Side-chain swaps in a nanobody against a Marinobacterium anti-anti-sigma factor

The starting design is a 113-residue nanobody (VHH) whose placement on its target, an anti-anti-sigma factor from Marinobacterium, is uncertain. All structures and binding changes here are computed from predicted interfaces, not measured.

Target sequence, possibly one domain of the protein: MGLEIKQDNTTAFVGVQDEMTIYTVALHWDQLSPLLAQVKAMELDLSAVTEIDSAGVQLLLALKQESTRLHNRFELCRPNDGVVELLQLLRLEQALPVAAGVSGQEAVCNG

Starting nanobody: DVQLVESGGGLVQPGGSLRLSCAASESIESIILLAWYRQGPGEQRELVAVISSLGNSVYADSVKGRFTISRDNAKNMVYLLMSNLRPEDTAVYYCNRDWFGPWGQGTQVTVSS

Backbone model:
């Protein structure tokens, strides 16, 4: 399993340590979707993703859509160059925005 | 609750072409990603091609240069144009908006001499 998962009472902090591809997304979904029901927020760190394809992007959209349905906060954090490039090719930067910092307070992902 | 129904499959010779169609029960204009998947005999389902709401597309390596995904928002249709077909393209093809959906019945493509 290539996910690093930490959580408190309200937030799941997930780091992806393997690929996000057609071969892995079903396993990632099976691990992450029940967690969305247990928390109020998920913060997904994409800095260590080793490879991503279009199925990986579909997983991100599915997680965001499910988080919206559950009224949960969902944040994408620190996407590496491979993730950024694919989102740009699909022109999905607006649909899958990277978490932005808040002025004067430490925000998760962006301080 | 968008329903997606696949059609256009058939028997084709190697090197041939087919166009698959996916009819949506309601507007697809707001659907961010639409994709074609396939499942060959005894194989796991795999992603073939994906198209964004802006018309940008990405393909699995095995089909790059041979397949073209497109969407027609006015007709609520998604298409997969397959050319230079090979026996390993034999599969049931599915159209879906996400990986975990409910899956439709798919459309069979068989490539054999």
């Amino acid at each position: 399993m290539g996910l690093e998962i930490k959580q408190d009472n309200t937030t799941a902090f997930v780091g992806v340590q393997d690929e996000m591809t057609i071969y892995t997304v079903a396993l990632h979904w099976d691990q992450l979707s029940p967690l969305l029901a247990q928390v109020k927020a998920m913060e997904l760190d994409l800095s260590a993703v080793t490879e991503i394809d279009s199925a990986g992007v579909q997983l991100l959209l599915a997680l965001k859509q499910e988080s919206t349905r559950l009224h949960n906060r969902f944040e994408l954090c620190r996407p590496n160059d491979g993730v950024v490039e694919l989102l740009q090719l699909l022109r999905l930067e607006q649909a899958l925005p990277v978490a932005a910092g808040v002025s004067g307070q430490e925000a998760v992902c962006n301080g | 609750d968008v329903q997606l129904v696949e059609s256009g499959g058939g028997l084709v010779q190697p090197g041939g072409s087919l166009r698959l169609s996916c009819a949506a029960s309601e507007s697809i204009e707001s659907i961010i990603l639409l994709a074609w998947y396939r499942q060959g005999p005894g194989e796991q389902r795999e992603l073939v091609a994906v198209i964004s709401s802006l018309g940008n597309s990405v393909y699995a390596d095995s089909v790059k240069g041979r397949f073209t995904i497109s969407r027609d928002n006015a007709k609520n249709m998604v298409y997969l144009l397959m050319s230079n077909l090979r026996p390993e393209d034999t599969a049931v093809y599915y159209c879906n908006r996400d990986w975990f959906g409910p899956w439709g019945q798919g459309t069979q493509v068989t490539v054999s001499s």

Residues are numbered sequentially along each chain, not by an antibody scheme. Each round is compared with the parent sequence, the best design so far.

Round 1. What is the binding verdict on I32R, in the binder's CDR1? Prediction: Unfavorable, with weaker binding. A branched hydrophobic side chain becomes long and positively charged. Neither version docks reliably, so contacts cannot explain the loss, and the swap is dropped.

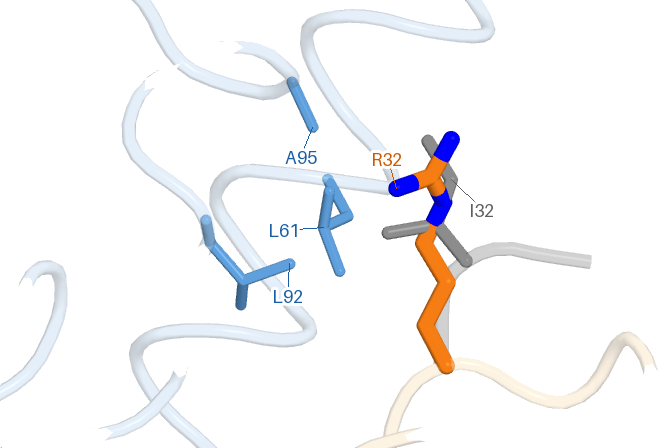
Binder swap I32R, with the old side chain gray, the new one orange, and target L61, L92 and A95 blue. Only one of the repeated predictions is pictured each time, with dashes for its possible hydrogen bonds; a bond that most other predictions lack is treated as absent in the text.

Round 2. Tighter or looser binding after I32V+S52G+F100L? Prediction: Neither, really. One side chain shrinks in each CDR, removing a carbon at 32, a hydroxymethyl group at 52 and an aromatic ring at 100. The binder's placement remains unsettled, so this says little about what those positions need. The parent sequence stays.

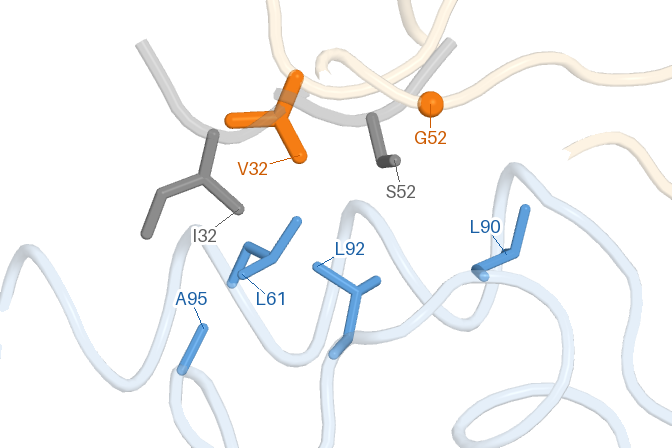
Binder swaps I32V and S52G with target L61, L90, L92 and A95.

Round 3. What is the binding consequence of V58I+F100W? Prediction: None. Both swaps add nonpolar bulk, in CDR2 and CDR3 respectively, but no dependable interface emerges. Neither is kept.

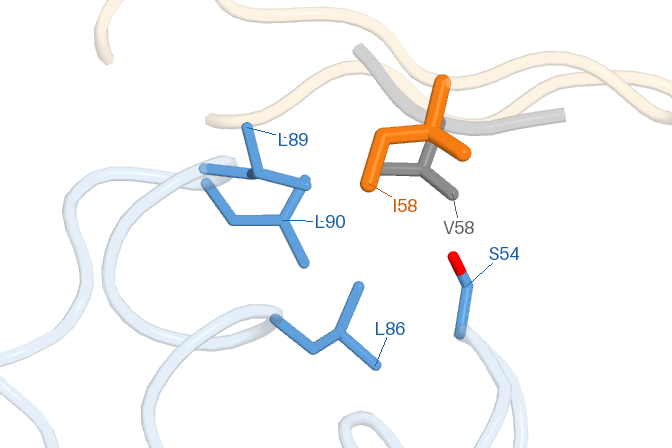
Binder swap V58I with target S54, L86, L89 and L90.

Round 4. Does I32W+S52N make the binder stick better to the target? Prediction: No, it makes binding worse. CDR1 gains a large indole ring and CDR2 a polar amide. Without a trustworthy structure or a separate test of each swap, neither can be blamed alone. Both are discarded.

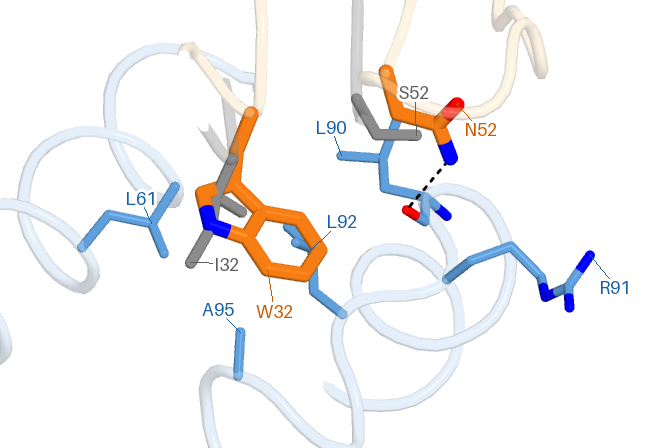
Binder swaps I32W and S52N with target L61, L90, R91, L92 and A95.

Round 5. If you try V58Y in the binder, what outcome do you anticipate? Prediction: A decline. This CDR2 valine becomes a much larger phenol. The ring may be hard to accommodate, but the docking is too uncertain to show why. Valine stays.

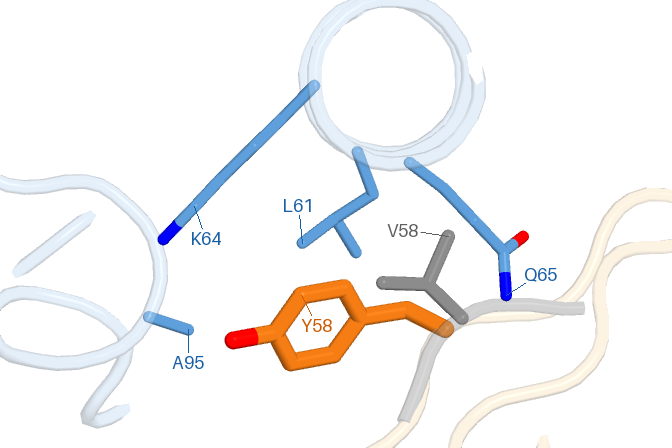
Binder swap V58Y, with the old binder laid onto the new pose, and target L61, K64, Q65 and A95.

Round 6. Is I32L better, worse or the same as the parent sequence? Prediction: About the same. Leucine has isoleucine's size and greasiness, which may be why this CDR1 position accepts it more readily than arginine. There is still no well-defined complex, and the swap is not kept.

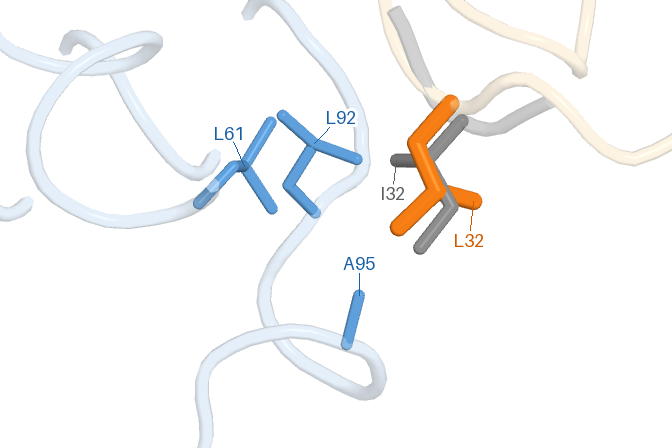
Binder swap I32L with target L61, L92 and A95.

Round 7. What is the binding verdict on S57T, in CDR2? Prediction: Indifferent, with no real change. Threonine retains the hydroxyl and adds a methyl group. Contacts remain unresolved, and the parent sequence is unchanged.

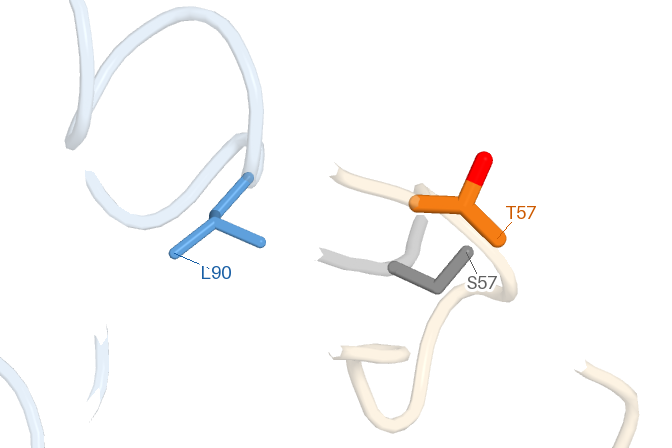
Binder swap S57T with target L90.

Round 8. Tighter or looser binding after N56G, in CDR2? Prediction: Far tighter. The binder now has a credible placement, with its L33 against target V57, Q58, L61 and L90, and its V58 against target L86, L89 and L90. Binder G56 itself only grazes target L89, L90 and R91, where a helix gives way to a loop. Glycine probably helps by making room or allowing a backbone turn, so that other residues can reach the hydrophobic surface. This becomes the parent sequence.

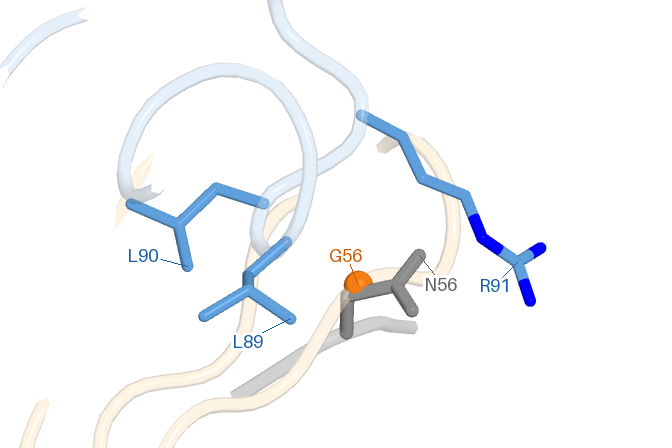
Binder swap N56G with target L89, L90 and R91.

Round 9. In a word or two, what is the binding consequence of L33S+G55D+V58Y? Prediction: Steep decline. The defined placement is lost. Serine removes the CDR1 leucine that rests on target V57, Q58, L61 and L90. In CDR2, aspartate replaces a glycine that skims target R91, and tyrosine adds bulk where valine meets three target leucines. Lost hydrophobic packing is a plausible cause, but V58Y is also unfavorable alone in round 5, so the blame may be shared. All three are dropped.

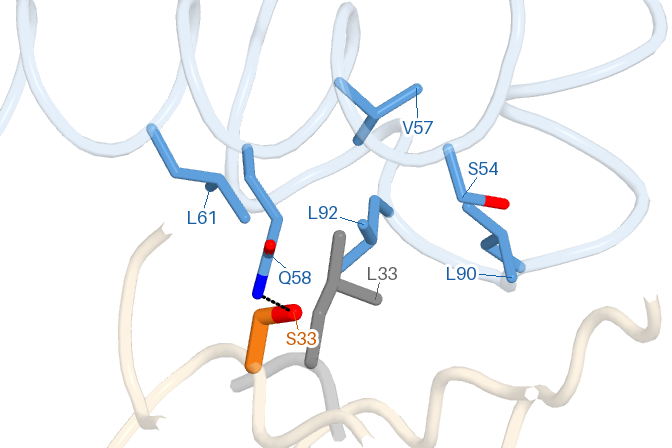
Binder swap L33S with target S54, V57, Q58, L61, L90 and L92.

Round 10. Does L54E, in CDR2, make the binder stick better? Prediction: Yes, it improves binding. The leucine lies against target loop residues R91 and L92. Glutamate stays against R91 and adds a backbone hydrogen bond to it, while binder S52 picks up contact with target L92. A negative charge near arginine may also help, although no salt bridge is seen. The swap is kept.

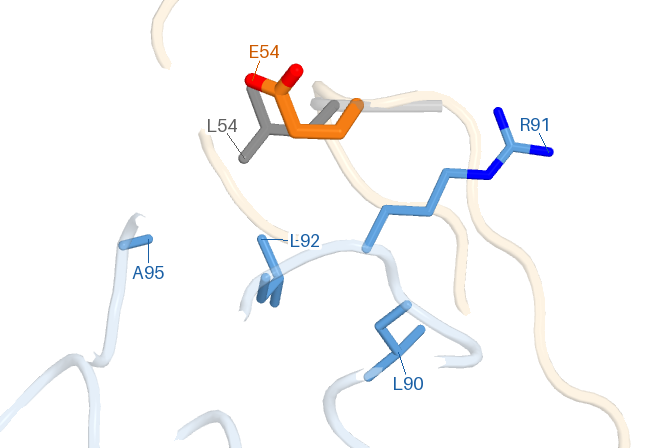
Binder swap L54E with target L90, R91, L92 and A95.

Round 11. What outcome for binding do you anticipate from S57T+W99I? Prediction: An improvement. In CDR3, tryptophan spans target V25, A26, W29, Q58 and L59, whereas isoleucine meets only target A55 and Q58. Binder F100 now reaches target V25 and L59, suggesting that a smaller neighbor lets its ring settle against the helices. Binder residue 57 only brushes target L89 and L90 either way. W99I is thus the likelier contributor, though it is not tested alone. Both carry forward.

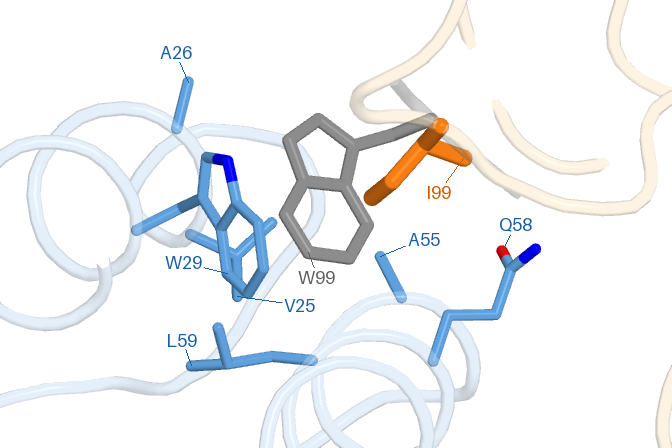
Binder swap W99I with target V25, A26, W29, A55, Q58 and L59.

Round 12. Is E29S+V58D+G101S better, worse or the same as the parent sequence? Prediction: Better. Binder positions 29 (CDR1) and 101 (CDR3) make no lasting target contact before or after. In CDR2, binder residue 58 shifts from target L90 to L89. Binder D98 gains target Q58, binder I99 trades target A55 and Q58 for A26, and binder L33 loses target L90. Aspartate is no obvious partner for leucine, and these mixed changes neither explain the gain nor single out a swap. All three are kept.

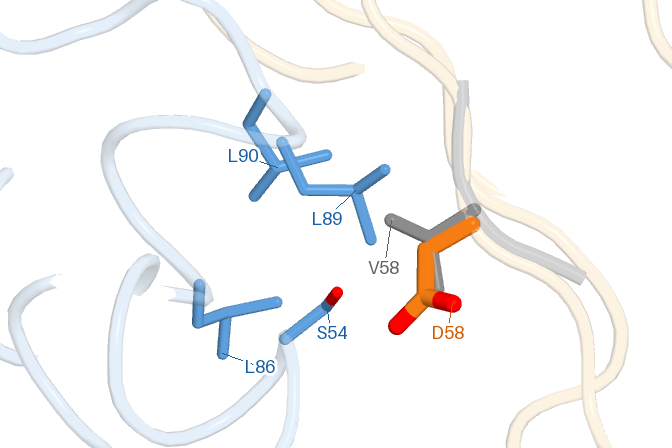
Binder swap V58D with target S54, L86, L89 and L90.

Round 13. What is the binding verdict on S52T, in CDR2? Prediction: Unfavorable, with weaker binding. Both residues hydrogen-bond to the backbone of target L90 and touch target L92, and threonine also presses on L90. Elsewhere, binder R45 gains target I22 and binder N96 hydrogen-bonds to target Q58, but binder L33, D98 and I99 lose target L92, Q58 and A26 respectively. The extra methyl may nudge a snug interface out of position. Serine stays.

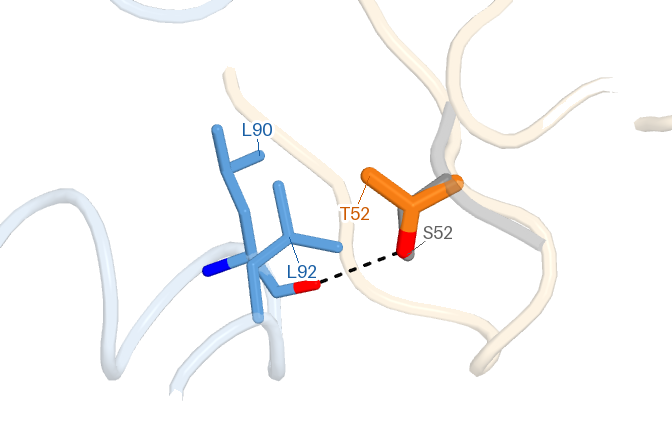
Binder swap S52T with target L90 and L92.

Round 14. Tighter or looser binding after I99E, in CDR3? Prediction: Neither, really. Isoleucine nestles against target I22, V25 and A26, while glutamate makes only glancing contact with target I22, V25, A55 and Q58. New hydrogen bonds, from binder D58 to target S54 and from binder R97 to target Q65, may offset the lost packing. The parent sequence keeps isoleucine.

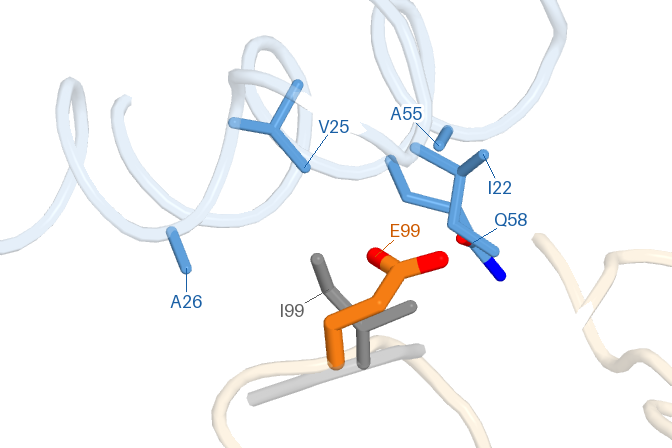
Binder swap I99E with target I22, V25, A26, A55 and Q58.

Round 15. What is the binding consequence of R97H, in CDR3? Prediction: Decline. Arginine's backbone hydrogen bond to target Q58 gives way to a faint touch. Binder D98 also loses Q58, and binder I99 leaves target V25 and A26 while gaining Q58. The histidine ring seems to change how the loop sits, at the cost of its neighbors' packing. The swap is dropped.

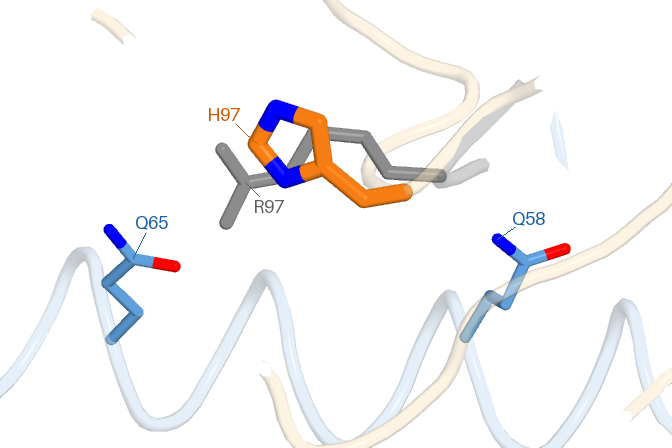
Binder swap R97H with target Q58 and Q65.

Round 16. Does L33Y+R97T make the binder stick better? Prediction: No, it makes binding far worse. In CDR1, tyrosine keeps leucine's contacts with target V57, Q58 and L61 and adds packing and a hydrogen bond to the backbone of target S54, but both it and binder I32 lose target L92. In CDR3, threonine preserves the backbone hydrogen bond to target Q58, so that bond does not require arginine. Yet, as with histidine, binder D98 loses Q58, and binder I99 gains it while losing target V25. Disturbed packing in either loop could outweigh the new bond. Neither swap is kept.

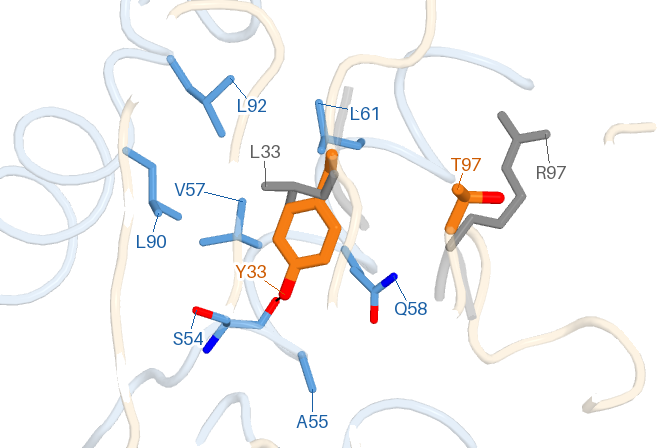
Binder swaps L33Y and R97T with target S54, A55, V57, Q58, L61, L90 and L92.

The best design comes from round 12 and carries E29S+L54E+N56G+S57T+V58D+W99I+G101S. It is predicted to bind far better than the start, with a confidently modelled interface.

Final nanobody: DVQLVESGGGLVQPGGSLRLSCAASESISSIILLAWYRQGPGEQRELVAVISSEGGTDYADSVKGRFTISRDNAKNMVYLLMSNLRPEDTAVYYCNRDIFSPWGQGTQVTVSS

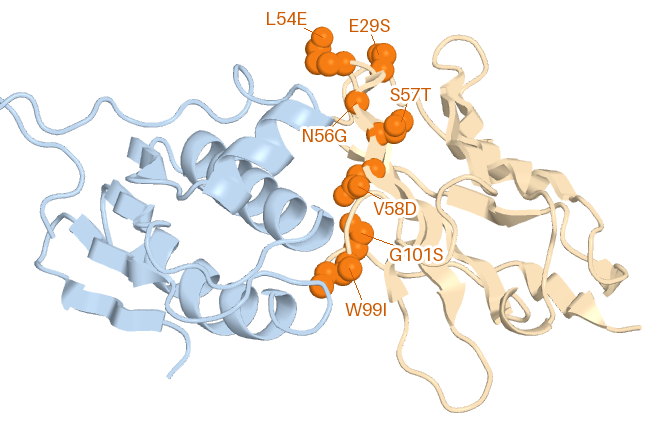
The final complex, with the target pale blue, the binder pale orange and side chains that differ from the start as orange spheres.

The predictions favor a binder that covers this target's largely hydrophobic helical surface and adds a few hydrogen bonds. In CDR1, aliphatic I32 and L33 cover target L61 and L92, with L33 also reaching target V57 and Q58. In CDR3, aromatic F100 lies against target V25, W29, L59 and A62, beside a residue 99 smaller than tryptophan, where isoleucine and glutamate fare alike. Binder R97 and framework Y37 both hydrogen-bond to target Q58, and framework Q44 and L47 extend the contact.

In CDR2, the predictions favor glycine at 56, the clearest single gain, along with a small serine at 52 to bond with the backbone of target L90 and glutamate at 54 beside target R91. Aspartate is accommodated at binder position 58. They disfavor threonine at binder position 52, histidine at 97 and, on evidence from uncertain structures, arginine at 32 and tyrosine at 58. Binder L33 is best retained, since both variants that replace it fare far worse, although each carries other swaps too.